# Tuning an antibody Fv against a tail fiber assembly protein

The target is a tail fiber assembly protein from Desulfuromonadia.

Target sequence (residues cited without a prefix): MKAYQFNEATGLYEGEIFEDSATLPYVGGVTTVAPPEYGAGQVPVFDAAAQQWELLPVAIVRQLILGRNQ

Starting Fv (heavy chain H: and light chain L:, each numbered sequentially): VH: QVQLQESGPGLVKPSETLSLTCTVSGGLNIFPKGYEGWIRQPPGKGLEWIGSIHGDGSTNYNPSLKSRVTISVDTSKNQFSLKMNSMTAADTAVYYCARLYEYEEDITSSGGSFYAQYWGQGTLVTVSS VL: QSALTQPPSVSGAPGQRVAISCTGSSANIGAGNYVHWYQQLPRTAPKLLIYGNSNRHSGVPDRFSGSQSGTSASLVITGLQPEDEADYFCQSDDSSLNALVFGTGTKVTVL

Structure prediction before any mutation:
């Protein structure tokens, strides 16, 4: 079964994997929801509460990862 | 999905102050680090940017409107607002709130270009006595 | 009031190609500022179509493309469809005004 990885701390998309459907519920940081197509300057970030991807601008993602602008 | 919704009165008397609020719901909460804006469109006419605000409260206003515009933000409520003083018939328009993204093609780029990723449905404000 | 100039209207038959120009100045497009495009269907809010000169927003069909050269930009619609009948606006930043500026708008009519 095709699945999609995300960083559990940030939600950042980390690529596709193939996982057995029986083991998939036990693998952290994966979803069967495909990210939307995205272009330059935007990246998919997984919203675990909504079980959906959101495209965010790189500028915002940089702030989320660095944490220095709190 | 991120949604924006304008609220406020649809009718304003000449010389009085327009007050609108935009509530942002759904999606990831990037509100403290993001940009929001107000844009208006007179009936049958084009779009005019009014101003923008960052979640830290810093603002940028259209120079032609700056003397009578105030935009503010309440990050705890996911809301931002527009106040526009001294309203006239020329200010009759549909008012939109929008979430603005900064385009950066390259991480080394320091200058941004802003675009409206998400728009509210708009609210008609009529200025009439 | 500084605006980017667009033709008031363009038209084409279904399946044809139409192009919409967006003419700016050295203070905005010519300063290297990116151009974005919005589609506005009747009685609805504008929707993002193209950002950063040429990037299609998620879900926008391949028949829409954007480009920029010098102080001008262009939106091209190939394979024109009846649902493409709408108003189209370009938008950029103006460095001299420190402001966002919109184009004057173009009505696309599908014949």
């Amino acid at each position: 079964m095709k699945a999609y990885q995300f960083n559990e701390a940030t939600g950042l998309y980390e690529g596709e994997i193939f996982e057995d459907s029986a083991t998939l519920p036990y693998v952290g940081g994966v979803t069967t929801v495909a990210p939307p197509e995205y272009g330059a300057g935007q990246v998919p970030v997984f919203d675990a509460a909504a079980q959906q991807w959101e495209l965010l601008p790189v500028a915002i993602v940089r702030q989320l990862i660095l944490g220095r602008n709190q | 999905q991120v949604q924006l919704q304008e609220s406020g009165p649809g009718l304003v008397k000449p010389s009085e102050t327009l007050s609108l609020t935009c509530t942002v719901s759904g999606g990831l909460n990037i509100f403290p680090k993001g940009y929001e804006g107000w844009i208006r469109q007179p009936p049958g006419k084009g779009l005019e940017w009014i101003g923008s605000i960052h979640g830290d409260g810093s603002t940028n206003y259209n120079p032609s409107l700056k003397s009578r515009v105030t935009i503010s933000v309440d990050t705890s409520k996911n809301q931002f607002s527009l106040k526009m003083n001294s309203m006239t018939a020329a200010d009759t328009a549909v008012y939109y709130c929008a979430r603005l993204y900064e385009y950066e093609e390259d991480i080394t780029s320091s200058g941004g270009s802003f675009y409206a990723q998400y728009w509210g449905q708009g609210t008609l404000v009529t200025v009439s006595s | 009031q500084s605006a980017l100039t667009q033709p008031p209207s363009v038209s084409g038959a279904p399946g044809q190609r139409v192009a919409i120009s967006c003419t700016g100045s050295s203070a905005n497009i010519g300063a290297g500022n990116y151009v974005h495009w919005y589609q506005q269907l009747p009685r609805t809010a504008p929707k993002l179509l193209i950002y950063g000169n040429s990037n299609r927003h998620s879900g926008v069909p391949d028949r829409f493309s954007g480009s920029q050269s010098g102080t001008s930009a262009s939106l091209v619609i190939t394979g024109l469809q009846p649902e493409d009948e709408a108003d189209y606006f370009c938008q950029s930043d103006d460095s001299s005004l420190n402001a966002l500026v919109f184009g004057t708008g173009t009505k696309v009519t599908v014949l």

Every structure and binding outcome described here comes from computational prediction, and none has been measured.

## H:L28I and H:Y118T

Do H:L28I and H:Y118T leave predicted binding better or worse than at the start? Worse. In CDR-H1, H:L28 nestles against V45, D47, E54 and L56, and its backbone hydrogen-bonds to E54. In CDR-H3, H:Y118 only grazes E54. The mutant cannot be placed reliably, so neither substitution can be singled out.

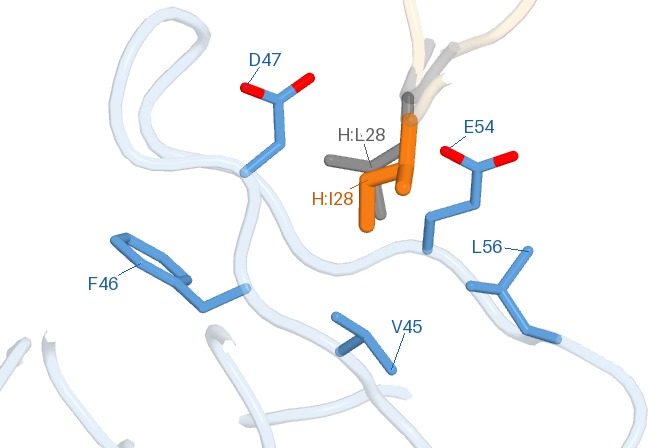
H:L28I beside V45, D47, E54 and L56, with the old side chain gray, the new one orange and the target's residues blue. In every panel, a dashed line is a polar contact in that particular model; the text follows the consensus of the predictions, so the two can differ.

## H:Y115H

Is H:Y115H a predicted gain, loss or neutral change? A loss. This CDR-H3 tyrosine hydrogen-bonds to Q42. The shorter histidine may not reach that far, though the mutant's pose is too uncertain to tell.

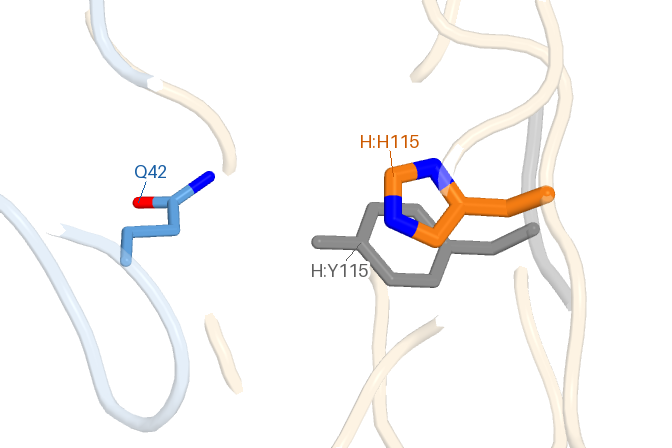
H:Y115H near Q42.

## H:L28I and H:E102D

Would you expect H:L28I with H:E102D to enhance, reduce or preserve affinity? It is predicted to reduce it. Isoleucine branches closer to the backbone than leucine, and aspartate shortens a CDR-H3 side chain that just brushes P57 and A59. Either could spoil the fit, but no dependable pose shows how.

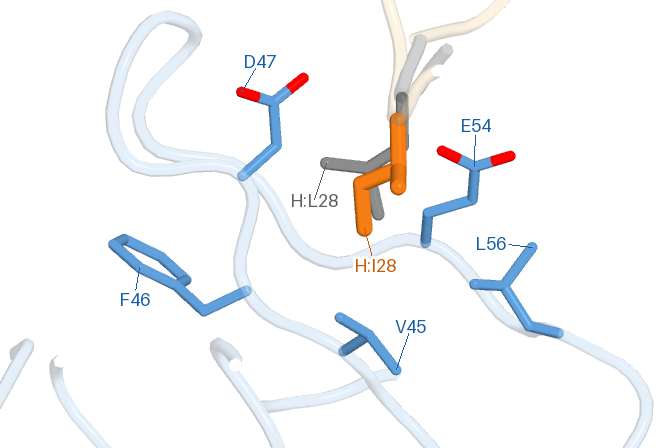
H:L28I among V45, F46, D47, E54 and L56.

## H:E102L and H:Y115F

What do H:E102L and H:Y115F do to affinity? Predicted affinity drops sharply. Leucine removes a charge near P57 and A59, and phenylalanine lacks the hydroxyl needed to bond with Q42. Losing that bond would fit the H:Y115H result, but the substitutions come together and the new contacts are unresolved.

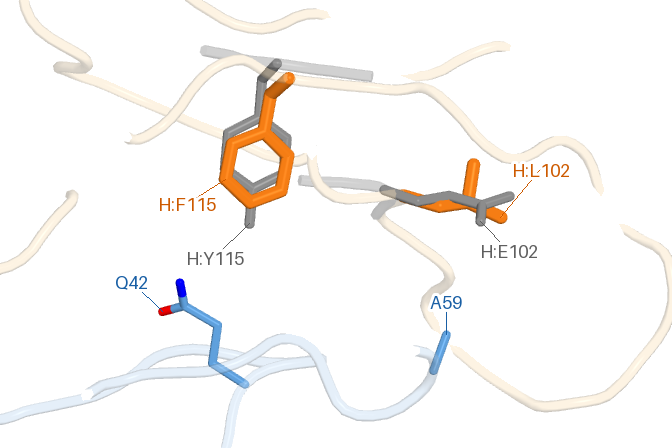
H:Y115F and H:E102L with Q42 and A59.

## H:K33Y

Imagine changing only H:K33Y, in CDR-H1: how would affinity compare? It is predicted to be higher. Tyrosine lies against the same helical residues as lysine, Q63 and L64, and its uncharged ring probably suits the greasy L64 better. Elsewhere, the H:I107 backbone gains a hydrogen bond to R62, while L:S58 loses one to the E37 backbone. This mutant becomes the running best.

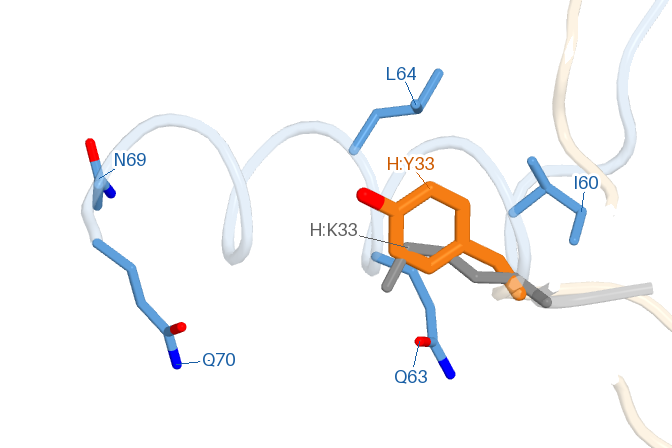
H:K33Y beside I60, Q63 and L64.

## H:G34L and H:E102N

Do H:G34L and H:E102N improve binding? No, modelled binding worsens. Leucine in CDR-H1 only skims I60, as glycine does, and asparagine finds no lasting contact. H:I30 shifts from I60 to L64, and the salt bridge from H:E104 to R62 breaks. These changes may outweigh the restored bond between L:S58 and E37.

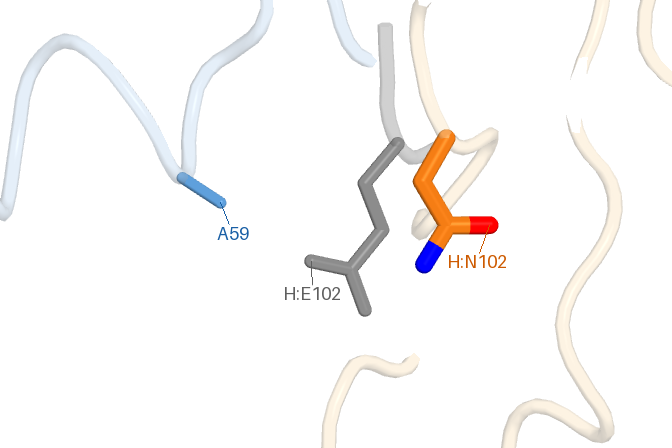
H:E102N near A59.

## H:L28K

Does H:L28K bind better or worse than the running best? Worse, by prediction. Lysine keeps the contacts with V45 and L56 and the backbone bond to E54, and adds a hydrogen bond to the T10 backbone. Yet despite its positive charge, it stops packing against D47 and E54. Leucine's compact nonpolar shape seems the better match.

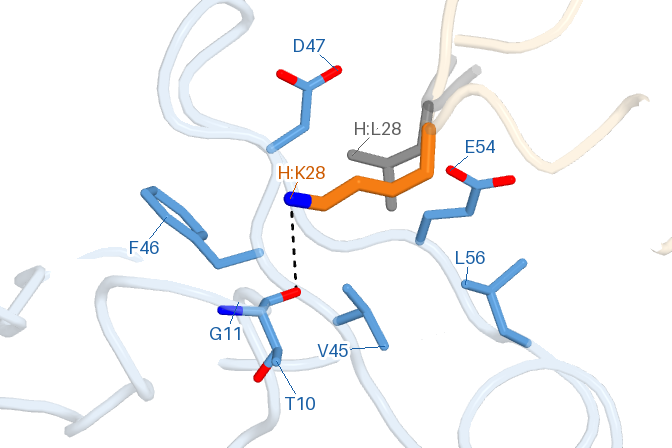
H:L28K with T10, V45, D47, E54 and L56.

## H:G34T and L:N55Y

Is H:G34T with L:N55Y a gain, a loss or neutral? Neutral for predicted binding. Threonine still only grazes I60. The CDR-L2 tyrosine settles onto A40, which asparagine scarcely reaches, and H:Y101 picks up I60. These added contacts bring no clear benefit, so neither substitution is kept.

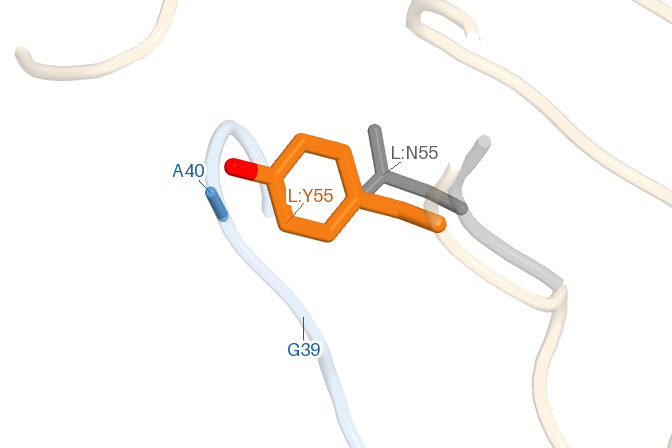
L:N55Y beside G39 and A40.

## H:E104D and H:Q117M

Is the CDR-H3 pair H:E104D and H:Q117M affinity-enhancing, reducing or neutral? It is computed to be enhancing. Aspartate keeps the R62 salt bridge but gives up packing against A59. Methionine trades a hydrogen bond to Q42 for faint contact with Q42 and L55.

Those local changes do not explain the gain. It may arise elsewhere, as H:Y103 now rests on G41 and L:S58 bonds to the E37 backbone again. Both substitutions join H:K33Y in the running best.

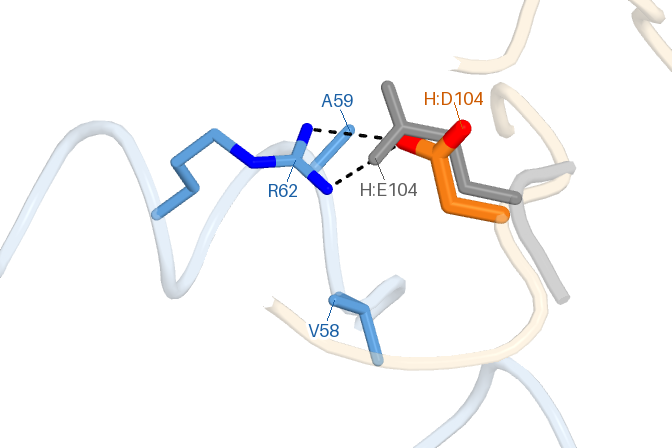
H:E104D with V58, A59 and R62.

## H:I107V

How does H:I107V affect affinity? The predictions show no discernible effect. The smaller valine loses isoleucine's packing against R62, while H:Y103 gains contact with A40. This CDR-H3 contact with R62 appears dispensable, and the running best stays unchanged.

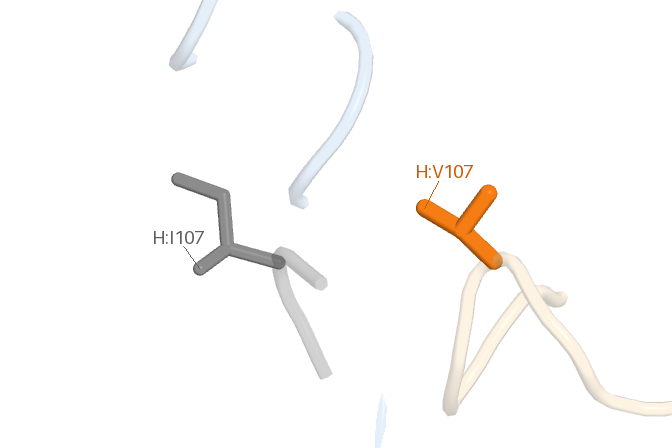
H:I107V, with the old binder laid onto the new pose and no target residue close enough to draw.

## H:I30V and L:Y51Q

Suppose the running best carried H:I30V and L:Y51Q: how would it compare? Its predicted affinity is much lower. In CDR-H1, valine retains L56 and I60 and adds L64. The framework residue L:Y51 lies against Q42 and hydrogen-bonds to it and to the G39 and A40 backbones, whereas glutamine merely brushes A40 and Q42. The H:Y103 and H:I107 contacts also go. Losing the tyrosine is the likelier cause, though it is not isolated.

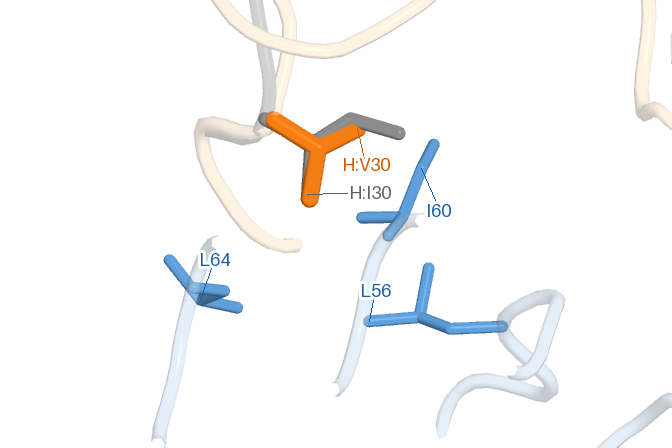
H:I30V beside L56, I60 and L64.

## H:D106N and L:Y51S

Does H:D106N with L:Y51S improve binding? No, predicted binding is far worse. Neither new residue holds a stable contact. H:D106, in CDR-H3, has only a glancing touch on R62 to lose, while serine forfeits all of the tyrosine's bonds and packing, which again suggests that L:Y51 matters. H:Y103, H:I107 and L:S58 also lose contacts.

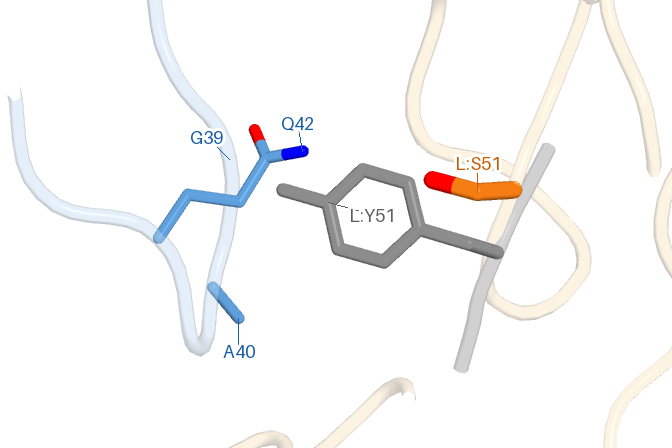
L:Y51S with G39, A40 and Q42.

## H:L28A and H:Y103E

Do H:L28A and H:Y103E leave binding better or worse? Much worse, as modelled. Alanine preserves the backbone bond to E54 but seems too small to pack against V45, D47 and E54. In CDR-H3, glutamate only skims A40 and G41, where tyrosine sits against G41. H:I107 leaves R62, and the bonds from L:Y51 to A40 and L:S58 to E37 break. Either substitution could be responsible.

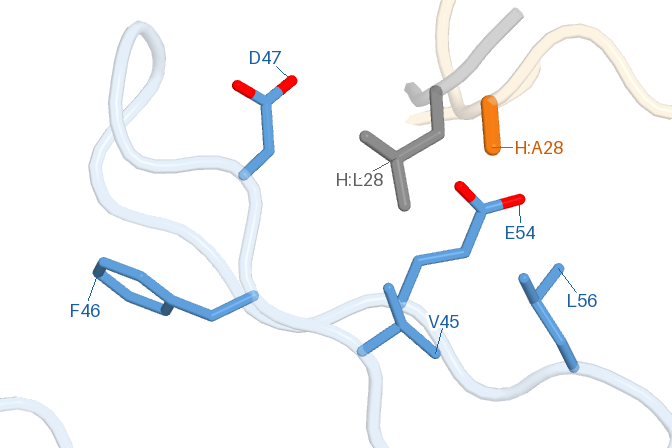
H:L28A among V45, D47, E54 and L56.

## H:M117L and H:Y118S

Would you call H:M117L with H:Y118S a gain, a loss or neutral? A large predicted loss. H:M117 lightly touches Q42 and L55, and H:Y118 does the same with E54 and L55. Such slight contacts do not explain the result, and the mutant has no trustworthy pose. These residues might help shape CDR-H3.

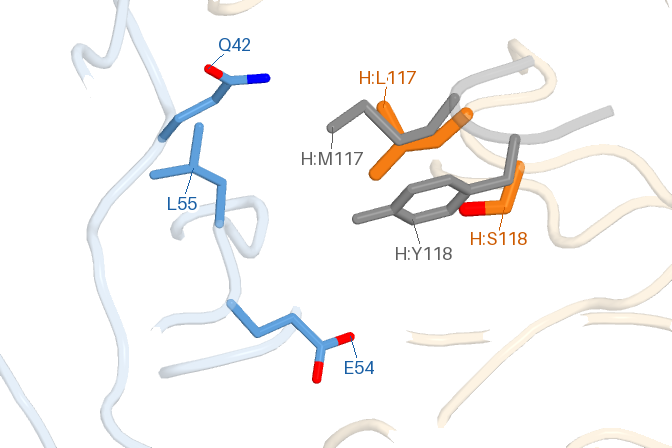
H:M117L and H:Y118S near Q42, E54 and L55.

## H:G27D

Does H:G27D enhance, reduce or preserve affinity? It greatly reduces computed affinity. This CDR-H1 glycine grazes the acidic D47 and E54, while aspartate makes no steady contact. Neighbouring H:L28 loses its backbone bond to E54, although H:Y118 gains a hydrogen bond to that residue. Charge repulsion is a plausible cause, as is the loss of glycine's flexibility.

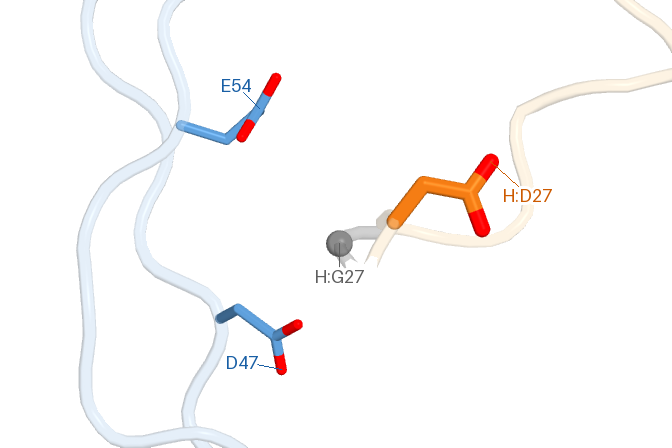
H:G27D beside D47 and E54.

## H:Y33L

What effect does H:Y33L have on affinity? None is evident in the predictions. Leucine keeps the Q63 contact and lets go of L64. Since it roughly matches tyrosine, which outperforms lysine, this position may favor uncharged bulk without needing a ring. The running best keeps tyrosine.

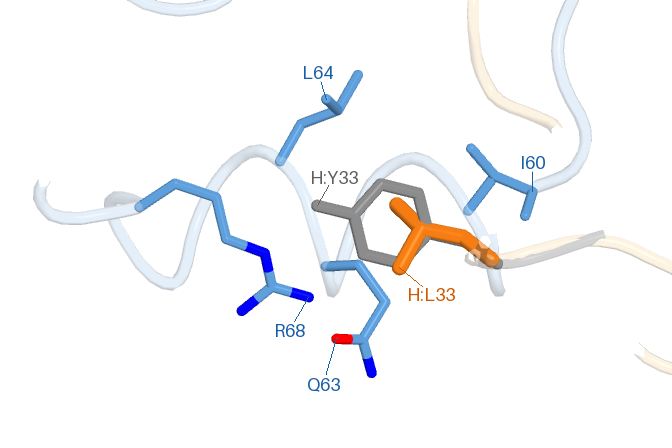
H:Y33L with I60, Q63 and L64.

## H:L28I and L:Y51K

How would a version differing only by H:L28I and L:Y51K compare? Its expected affinity is far lower. Isoleucine keeps leucine's contacts and adds L56, but lysine reduces the tyrosine's network to a slight touch on Q42. H:Y101 loses its bond to the L55 backbone and its packing against L56, and H:Y103 leaves G41. The contacts implicate L:Y51K, although every mutant containing H:L28I also fares worse.

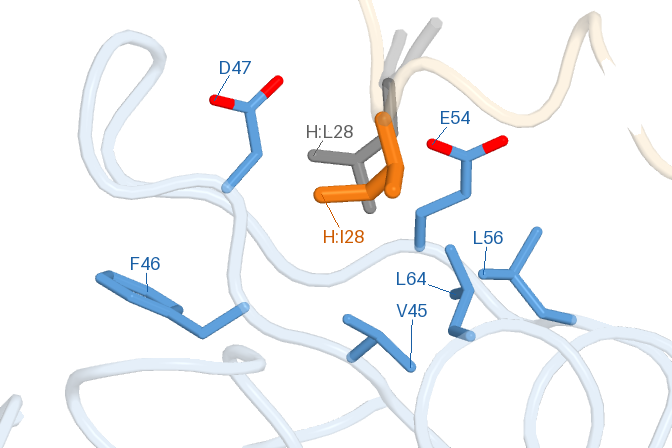
H:L28I with V45, D47, E54 and L56.

## L:H57Q and L:S58E

Do L:H57Q and L:S58E, in CDR-L2, improve binding? Yes, they are predicted to. Histidine has no stable target contact, whereas glutamine hydrogen-bonds to Q42. Glutamate exchanges serine's bond to the E37 backbone for packing against P36 and L55. A flexible amide and a longer carbon chain may both help, but the credit cannot be divided. Both substitutions enter the running best.

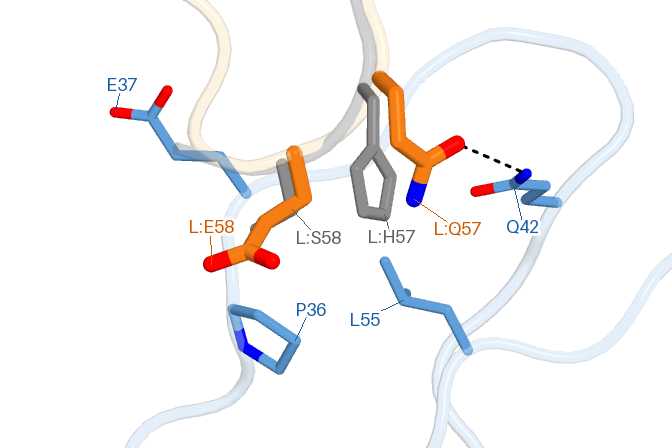
L:S58E and L:H57Q with P36, E37, Q42 and L55.

## The resulting design

The overall best carries H:K33Y, H:E104D, H:Q117M, L:H57Q and L:S58E. It is predicted to bind far better than the starting design, with moderate confidence in the modelled interface.

Its sequence is: VH: QVQLQESGPGLVKPSETLSLTCTVSGGLNIFPYGYEGWIRQPPGKGLEWIGSIHGDGSTNYNPSLKSRVTISVDTSKNQFSLKMNSMTAADTAVYYCARLYEYDEDITSSGGSFYAMYWGQGTLVTVSS VL: QSALTQPPSVSGAPGQRVAISCTGSSANIGAGNYVHWYQQLPRTAPKLLIYGNSNRQEGVPDRFSGSQSGTSASLVITGLQPEDEADYFCQSDDSSLNALVFGTGTKVTVL

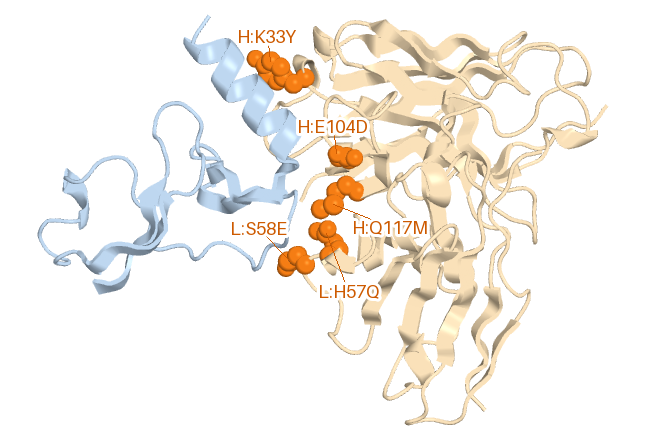
The whole final complex, with the target pale blue, the binder pale orange and the side chains that differ from the start as orange spheres.

## What this target wants from a binder

In CDR-H1, the predictions favor uncharged, largely nonpolar side chains: H:L28 against the strand residues V45, D47 and E54, H:I30 against L56 and I60, and tyrosine or leucine at H:33 against the helix at Q63.

Around Q42 and the adjoining loop, they favor rings and hydrogen-bonding groups. L:Y51 covers Q42 and bonds to the A40 backbone, H:Y115 and L:Q57 bond to Q42, and H:Y103 rests on G41. Nearby, H:Y101 bonds to the L55 backbone and lies along L55 to P57, H:E102 meets A59, and the long L:E58 reaches P36 and L55. The R62 salt bridge is not among the final design's contacts, so it may be optional.

The predictions argue against aspartate at H:27, lysine at H:28 and histidine at H:115. Paired substitutions also counsel caution about replacing L:Y51, H:E102, H:Y103 or H:Y118, and about shrinking or reshaping H:L28.